# Recognition of a DUF488 family protein by an antibody Fv

Target, a DUF488 family protein from Chloroflexota: MPVRAKSIYEEATPDDGVRILTTNYWPRGVSKERAGTYIRALAPTRELLHAFKDGEIGWPEYEKRYLAEMEGDRQREEIARIAGLAQTETVTVMCMCKDERMCHRSLLRTLIEQEMERTA

Starting Fv: VH: QVQLVQSGPEVKKPGASVKVSCKASGYTFTDDAISWVRQAPGQGLEWLGWIIPANGKTNYAQKFQGRVTMTTDTSTSTASMELRSLRSDDTAVYYCARSDVFISKYYGLILFSPLDPWGQGTLVTVSS VL: DIQMTQSPVSLSASVGDRVTITCRASQSIRYRLNWYQQKPGRAPKLLIYYASIRQTGGPSRFSGRGSETEFSLTISSLQPEDFATYYCQQSRRSSLTFGQGTKLEIK

Backbone model:
């Protein structure tokens, strides 16, 4: 089944399937119904996010560091669980960023897809 | 300043082999991957494969599987590509190019940055 | 096995024109598309990566757009130095593939 990526502020639709929020903090004004499942462990560390947002590193370096952070024990466990779920259901991973390319959700989507292929 | 400097032009007969070298400077050779790309006269770009110096891992384009061998020498920061059983349609300019590479052992993911920089190119002419 | 198809194969234009070159992938490559510029007798040069990010020091008249399977490169006001061949290239899979190229010629 497809793995999708959206901003939490985009309109929720039934096509989203299982919704998973991956932010460092719960966004203001977001209901539990809208957020679905909250998995903080899949957010970038604050240090990494600030380094990118402050312009200290560009996207290629951010990409490498986020992907390295997702090799932690907790992150691998969560990604494996989501990949298993995604075999039979649509999954939508979410963050707060406006641009999907400049957001960890696109990288997380890639990791889940890769794990689905490895375990299929 | 990152540079890739390639060996000089080659003239070969059909059935022979050619080895093109690519010397890297200005970065840690084992941190990145080297791709080889060729361009026949008046034609587009064709990827032959890549090699990761850190572990020697290669991936060859299916068209060249069995005819191409890519190697590196980390002591000289040099990548080499050997193409065997040459035919006249192997006449081309051969480029090496660098990319950053991310390897995830756990996920089996290999991600490449864009190819930058490129070597100056090496003309290989195959004629009788 | 991702095939990249560029359109048009060649294009004639005048200095000052706005031109757009397209690139289509046979399957989704998300945003992992790069654009290269090549002048005769020279190696290709990275112009845009991840569909829309200009290489440092590149001219602002170049812009890239697209995602998934459909991408474009736009030159907002063509300059004499822009007459070249342009290639798209995907990096979504580890087998790197190029489009066939678009030759941009002076009219």
């Amino acid at each position: 089944m497809p793995v999708r990526a959206k901003s939490i502020y985009e309109e929720a639709t039934p096509d989203d399937g299982v919704r998973i929020l991956t932010t460092n903090y719960w966004p203001r004004g977001v209901s539990k119904e809208r957020a679905g499942t909250y998995i903080r462990a899949l957010a970038p560390t604050r240090e990494l996010l600030h380094a990118f947002k402050d312009g200290e590193i560009g996207w290629p370096e951010y990409e490498k560091r986020y992907l390295a952070e997702m090799e932690g024990d907790r992150q691998r466990e969560e990604i494996a669980r989501i990949a298993g779920l995604a075999q039979t259901e649509t999954v939508t991973v979410m963050c707060m960023c406006k641009d999907e390319r400049m957001c960890h959700r696109s990288l997380l989507r890639t990791l889940i897809e890769q794990e689905m292929e490895r375990t299929a | 300043q990152v540079q890739l400097v390639q060996s000089g032009p080659e003239v070969k007969k059909p059935g022979a082999s050619v080895k093109v070298s690519c010397k890297a400077s200005g970065y840690t050779f084992t941190d990145d991957a080297i791709s080889w790309v060729r361009q026949a006269p008046g034609q587009g770009l064709e990827w032959l494969g890549w090699i990761i110096p850190a572990n020697g891992k290669t991936n060859y384009a299916q068209k060249f599987q069995g005819r191409v061998t890519m190697t590196t020498d980390t002591s000289t920061s040099t990548a080499s590509m050997e193409l065997r059983s040459l035919r006249s349609d192997d006449t081309a300019v051969y480029y090496c190019a660098r990319s950053d590479v991310f390897i995830s052992k756990y996920y089996g993911l290999i991600l490449f940055s864009p190819l930058d920089p490129w070597g100056q190119g090496t003309l290989v002419t195959v004629s009788s | 096995d991702i095939q990249m198809t560029q359109s048009p194969v060649s294009l004639s234009a005048s200095v000052g024109d706005r031109v757009t070159i397209t690139c289509r992938a046979s399957q989704s490559i998300r945003y992992r598309l790069n654009w290269y510029q090549q002048k005769p007798g020279r190696a290709p040069k990275l112009l845009i990566y991840y569909a829309s990010i200009r290489q440092t020091g590149g001219p602002s008249r170049f812009s890239g757009r697209g995602s998934e399977t459909e991408f474009s490169l736009t030159i907002s006001s063509l300059q004499p130095e822009d007459f070249a061949t342009y290639y798209c290239q995907q990096s979504r899979r580890s087998s790197l593939t190029f489009g066939q190229g678009t030759k941009l010629e002076i009219k």

The site is largely helical. Target Trp59, Leu67, Ile79 and Leu111 offer nonpolar surface among charged residues such as Glu63, Lys64, Glu71 and Glu113, while a loop contributes Glu100 and Arg101. The heavy chain engages the site through CDR-H3, and the light chain through all three CDRs and some framework. Numbering runs sequentially along each chain and follows no antibody convention.

All structures and binding effects here are computed estimates, which only experiment could confirm. Each step edits the best design so far, called the reference, and is judged against it.

## Step 1. Heavy-chain S104N

Heavy-chain Ser104, in CDR-H3, hydrogen-bonds to target Glu71. The predicted effect of S104N on binding is unfavorable, and serine stays.

Asparagine keeps the bond and lies against Glu71, but the backbone of heavy-chain Tyr107 loses its hydrogen bond to target Gln114. The larger side chain may displace the neighboring stretch of loop.

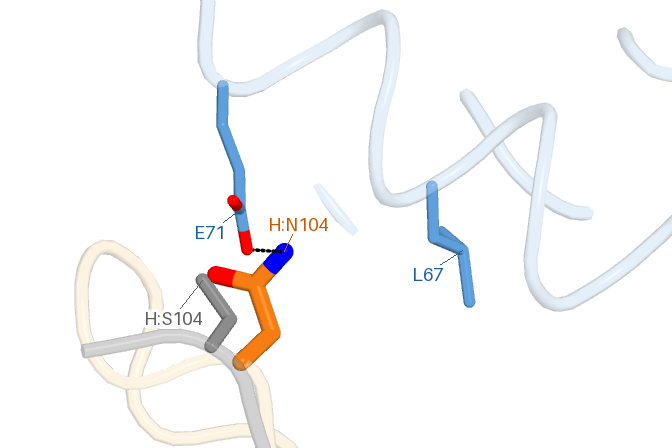
Heavy-chain S104N, with the old side chain in gray, the new one in orange, and target Leu67 and Glu71 in blue. Each close-up shows one of several predicted models, with close polar atoms joined by dashes; some don't hold up in repeat predictions, and the text doesn't count them.

## Step 2. Heavy-chain P114M

Heavy-chain Pro114, late in CDR-H3, has no persistent contact with the target. With P114M, the Fv is predicted to bind more avidly, and this variant becomes the reference.

Methionine only grazes target Pro60. Elsewhere, target Lys64 gains a salt bridge with heavy-chain Asp32 and a hydrogen bond with the backbone of heavy-chain Val101. Removing proline's backbone constraint may let the loop settle more favorably.

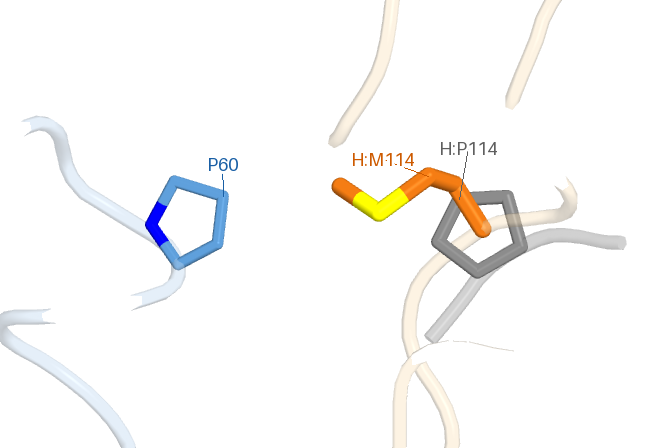
Heavy-chain P114M with target Pro60.

## Step 3. Heavy-chain S104R

S104R puts a long, positive side chain in place of the heavy-chain serine bonded to target Glu71. This variant is expected to bind less tightly than the reference and is set aside.

Arginine forms a salt bridge with Glu71 and reaches target Leu111 and Gln114. Heavy-chain Tyr107, however, loses both its hydrogen bond and its packing with target Met70. As with asparagine, added bulk seems to disturb the tyrosine, at a cost that complementary charge does not repay.

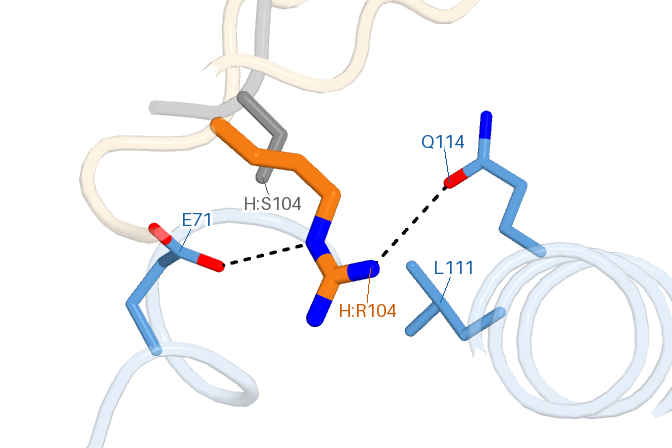
Heavy-chain S104R with target Glu71, Leu111 and Gln114.

## Step 4. Heavy-chain V101D and Y106E

In CDR-H3, heavy-chain Val101 bonds through its backbone to target Lys64, and heavy-chain Tyr106 rests against target Arg76. Benchmarked against the reference, the V101D and Y106E variant ranks far lower for predicted binding. Neither edit is kept.

The modelled complex is too uncertain for contacts to be assigned. The added carboxylates may be repelled by the site's glutamates, but the effects of the two edits cannot be separated.

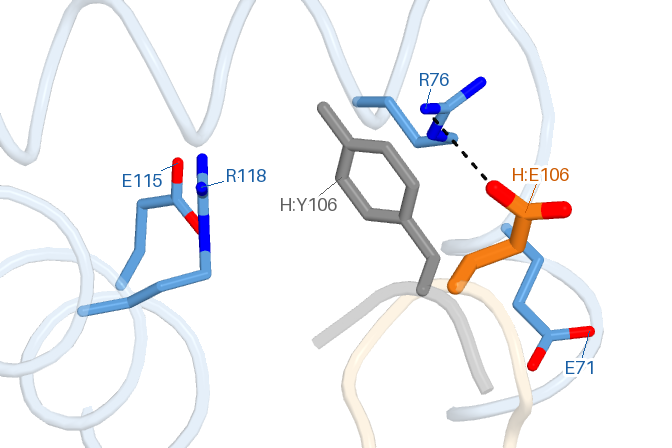
Heavy-chain Y106E with target Glu71, Arg76, Glu115 and Arg118.

## Step 5. Heavy-chain S104H and Y107D

Heavy-chain Ser104 bonds to target Glu71. Heavy-chain Tyr107 lies among target Met70, Glu71, Ile79 and Leu111, hydrogen-bonding to the Met70 backbone and, through its own backbone, to target Gln114. Following S104H and Y107D, the target is predicted to be bound far worse than by the reference, which stands.

No reliable binding geometry emerges. Putting a charge against nonpolar residues is plausibly costly, and histidine may crowd the loop, though neither edit is tested alone.

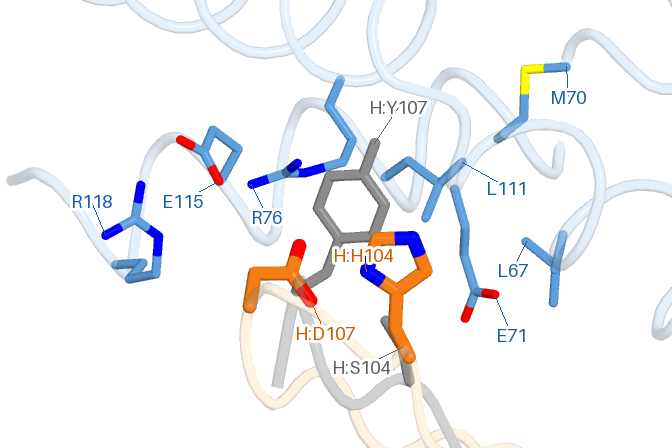
Heavy-chain S104H and Y107D with target residues including Met70, Glu71 and Leu111.

## Step 6. Light-chain Y50L

Light-chain Tyr50, in CDR-L2, lies against target Trp59 and Glu63 and hydrogen-bonds to the latter. The computed effect of Y50L is favorable, and the edit joins heavy-chain P114M in the reference.

Leucine makes only light contact with target Trp59, Glu63 and Arg101. The backbone of heavy-chain Lys105 gains a hydrogen bond to target Glu71, while light-chain Tyr31 loses its bond to target Ser106. These contacts do not clearly explain the gain, although a smaller nonpolar residue may be easier to accommodate.

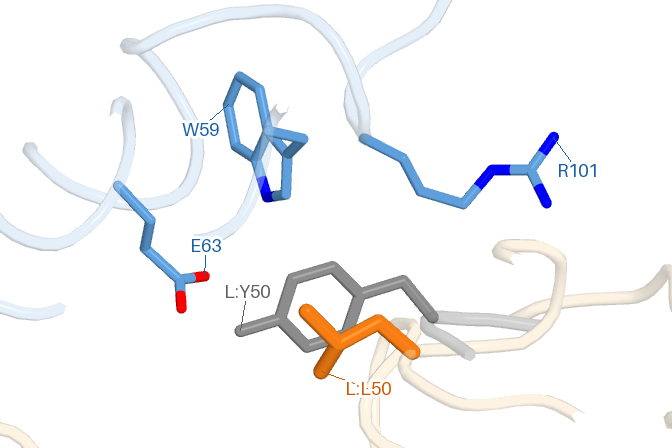
Light-chain Y50L with target Trp59, Glu63 and Arg101.

## Step 7. Heavy-chain V101Q

Heavy-chain Val101 now only brushes target Lys64. With V101Q, the Fv is expected to bind far less avidly, so valine remains.

Glutamine bonds to Lys64 through its backbone, and hydrogen bonds appear elsewhere, while that between heavy-chain Lys105 and target Glu71 disappears. This hardly accounts for so large a loss. A longer polar side chain may suit the loop's own conformation poorly.

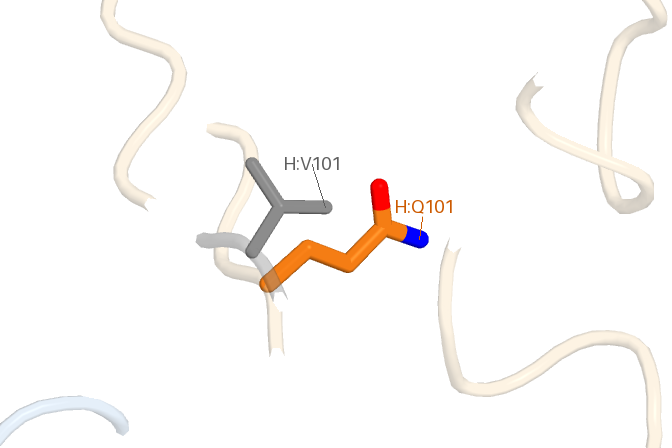
Heavy-chain V101Q, with no target residue near enough to be drawn.

## Step 8. Heavy-chain L109F

Heavy-chain Leu109, in CDR-H3, sits against target Thr110 and Gln114. The L109F variant is modelled as binding less tightly than the reference and is dropped.

Phenylalanine contacts target Leu111 and Gln114, but the backbones of heavy-chain Tyr107 and Gly108 no longer bond to Gln114. The rigid ring probably pushes this segment out of hydrogen-bonding alignment with the helix.

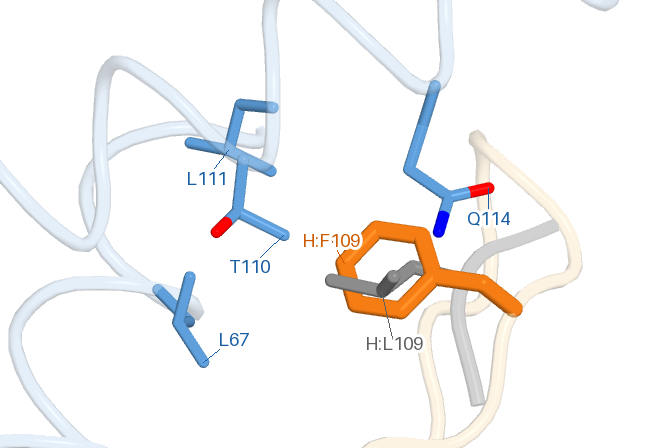
Heavy-chain L109F with target Leu67, Thr110, Leu111 and Gln114.

## Step 9. Heavy-chain L111A

Heavy-chain Leu111, also in CDR-H3, leans on target Glu63. Set against the reference, L111A ranks far lower for computed binding, and leucine is retained.

Alanine makes no lasting target contact, and closer contact between heavy-chain Met114 and target Pro60 does not compensate. The size of the loss suggests that leucine fills space at the interface or braces the loop, as a methyl group cannot.

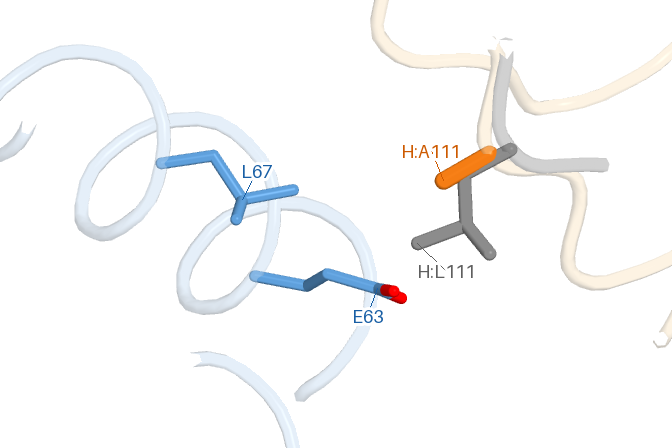
Heavy-chain L111A with target Glu63 and Leu67.

## Step 10. Heavy-chain D32V and light-chain L50H

Heavy-chain Asp32, in CDR-H1, now has only marginal contact with target Lys64, and light-chain Leu50 skims target Trp59, Glu63 and Arg101. After D32V and L50H, the target is expected to be bound worse than by the reference. Both edits are discarded.

Valine has no stable target contact. Histidine nestles against Trp59 and Arg101 and hydrogen-bonds to each, yet heavy-chain Lys105 and Leu109 lose contact with target Glu71 and Thr110, respectively. The cost could come from burying a polar ring, from removing a charge near Lys64, or from both.

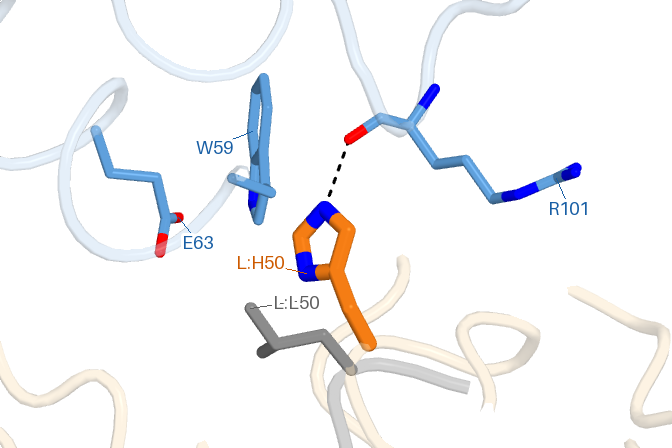
Light-chain L50H with target Trp59, Glu63 and Arg101.

## Step 11. Heavy-chain Y107T

Heavy-chain Tyr107 contacts target Met70, Glu71, Arg76, Ile79 and Leu111, and its backbone bonds to target Gln114. Y107T is predicted to be strongly unfavorable, and the reference is unchanged.

Threonine gives up these interactions for glancing contact with target Glu115 and Arg118. Heavy-chain Gly108 also loses its bond to Gln114. This single edit isolates the tyrosine's contribution: its long aromatic side chain appears to anchor the surrounding loop.

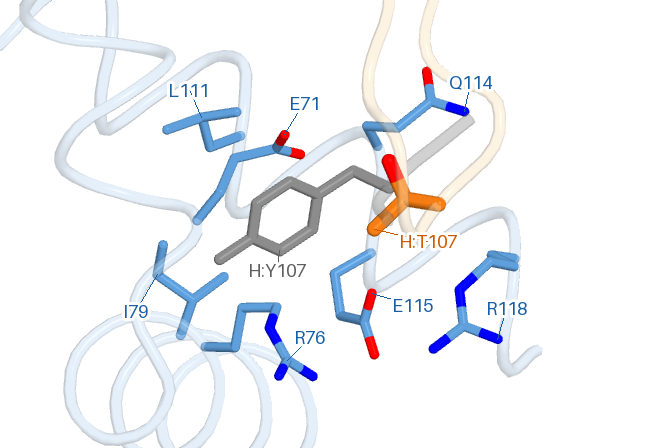
Heavy-chain Y107T with target residues including Ile79, Leu111, Gln114, Glu115 and Arg118.

## Step 12. Heavy-chain V101A

V101A shortens the heavy-chain valine that lightly touches target Lys64. The variant is computed to bind about as tightly as the reference and is not adopted.

Alanine makes the same backbone bond to Lys64 as glutamine does, so that bond cannot explain their different outcomes. The position seems to prefer a small nonpolar residue, without needing valine's branch.

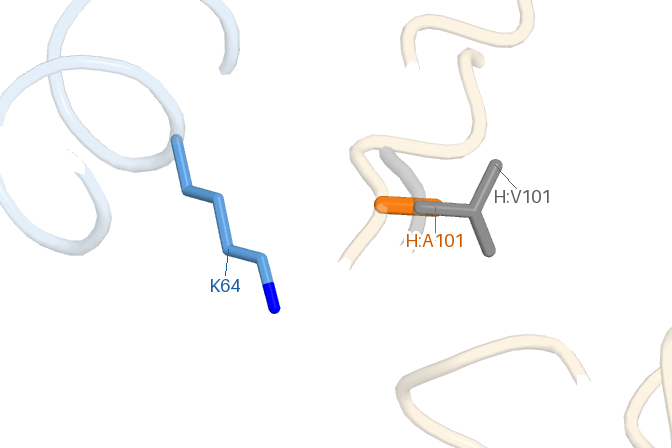
Heavy-chain V101A with target Lys64.

## Step 13. Heavy-chain Y107V and light-chain Y31F

Heavy-chain Tyr107 occupies the patch around target Met70, Ile79 and Leu111. Light-chain Tyr31, in CDR-L1, hydrogen-bonds to target Glu63 and rests on target Arg101. Compared with the reference, the Y107V and Y31F variant ranks lower for predicted binding and is not carried forward.

Valine just reaches target Glu115, and heavy-chain Gly108 again loses its bond to target Gln114. Phenylalanine contacts target Glu100 and Arg101 but has no hydroxyl for Glu63. Losing Tyr107 is a plausible cause, given step 11, though the separate effect of Y31F is unknown.

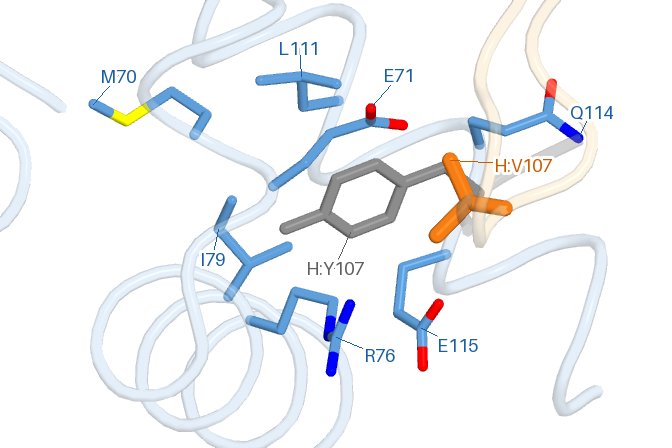
Heavy-chain Y107V with target residues including Met70, Ile79, Leu111 and Glu115.

## Step 14. Heavy-chain S113T and light-chain R92F

Heavy-chain Ser113, in CDR-H3, has no regular partner on the target, whereas light-chain Arg92, in CDR-L3, forms a salt bridge with target Glu113. Following S113T and R92F, the target is predicted to be bound better, and both edits enter the reference.

Threonine grazes target Glu63, phenylalanine makes no sustained target contact, and heavy-chain Leu109 gains packing with target Leu67. The benefit may lie in how the loops are seated, but neither edit can be credited alone. The lost salt bridge may matter little because light-chain Arg30 also pairs with Glu113.

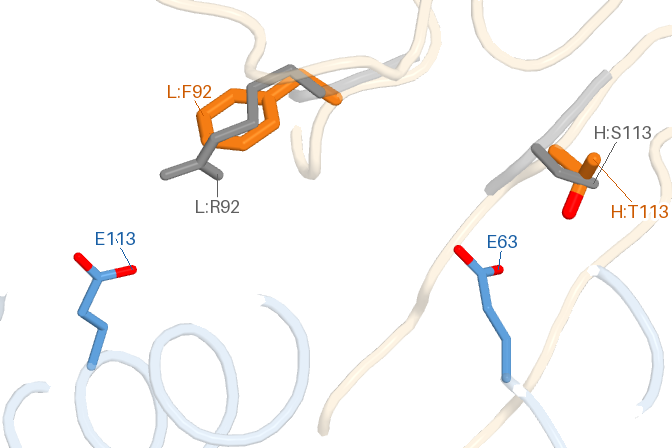
Heavy-chain S113T and light-chain R92F with target Glu63 and Glu113.

## Step 15. Heavy-chain F102G

Heavy-chain Phe102, in CDR-H3, lies across target Lys64 and Leu67. With F102G, the Fv is predicted to bind much as before, and the reference keeps phenylalanine.

Glycine has only faint contact with target Glu63, Lys64 and Leu67. Heavy-chain Asp100 now meets target Pro60, and the heavy-chain Tyr106 backbone bonds to target Glu71, while some other contacts lapse. Rearrangement of a more flexible loop may offset the missing ring.

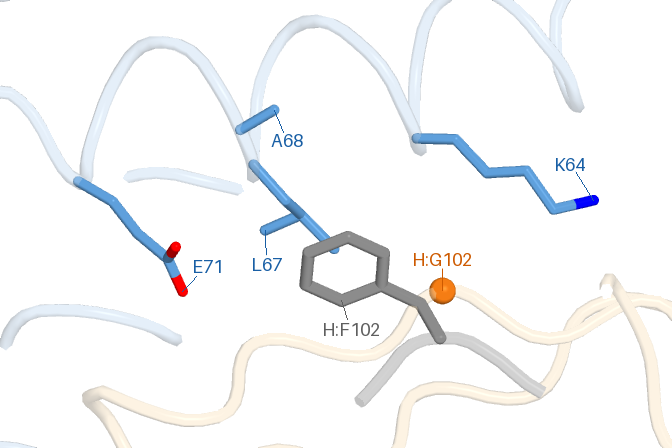
Heavy-chain F102G with target Lys64, Leu67, Ala68 and Glu71.

## The resulting design

The best design is that of step 14, carrying heavy-chain S113T and P114M with light-chain Y50L and R92F. It ranks far above the starting Fv for predicted binding, and its interface is modelled with confidence.

Final Fv: VH: QVQLVQSGPEVKKPGASVKVSCKASGYTFTDDAISWVRQAPGQGLEWLGWIIPANGKTNYAQKFQGRVTMTTDTSTSTASMELRSLRSDDTAVYYCARSDVFISKYYGLILFTMLDPWGQGTLVTVSS VL: DIQMTQSPVSLSASVGDRVTITCRASQSIRYRLNWYQQKPGRAPKLLIYLASIRQTGGPSRFSGRGSETEFSLTISSLQPEDFATYYCQQSFRSSLTFGQGTKLEIK

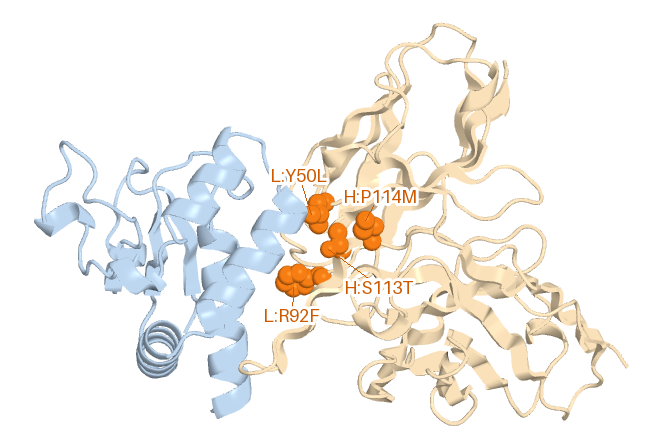
The final complex, with the target in pale blue, the Fv in pale orange, and side chains that differ from the start as orange spheres.

## What the target wants from a binder

The predictions favor a CDR-H3 that places heavy-chain Tyr107 against target Met70, Ile79 and Leu111, with the loop backbone bonded to target Gln114. Around this anchor, the heavy chain does best with serine at 104, leucines at 109 and 111, valine or alanine at 101, and methionine over proline at 114. The ring at heavy-chain 102 appears dispensable.

In the light chain, the predictions favor leucine at 50, and phenylalanine at 92 when paired with heavy-chain Thr113. The best design retains salt bridges from light-chain Arg30, Arg32 and Arg93 to target Glu113, Glu63 and Glu117, respectively, and from heavy-chain Asp100 to target Lys64, although no step tests these directly.

The predictions disfavor smaller residues at heavy-chain 107 or 111, added bulk at 104 or 109, glutamine at 101, and paired acids at 101 and 106. A new hydrogen bond or salt bridge brings no predicted gain here when it comes at the expense of the contacts around heavy-chain Tyr107.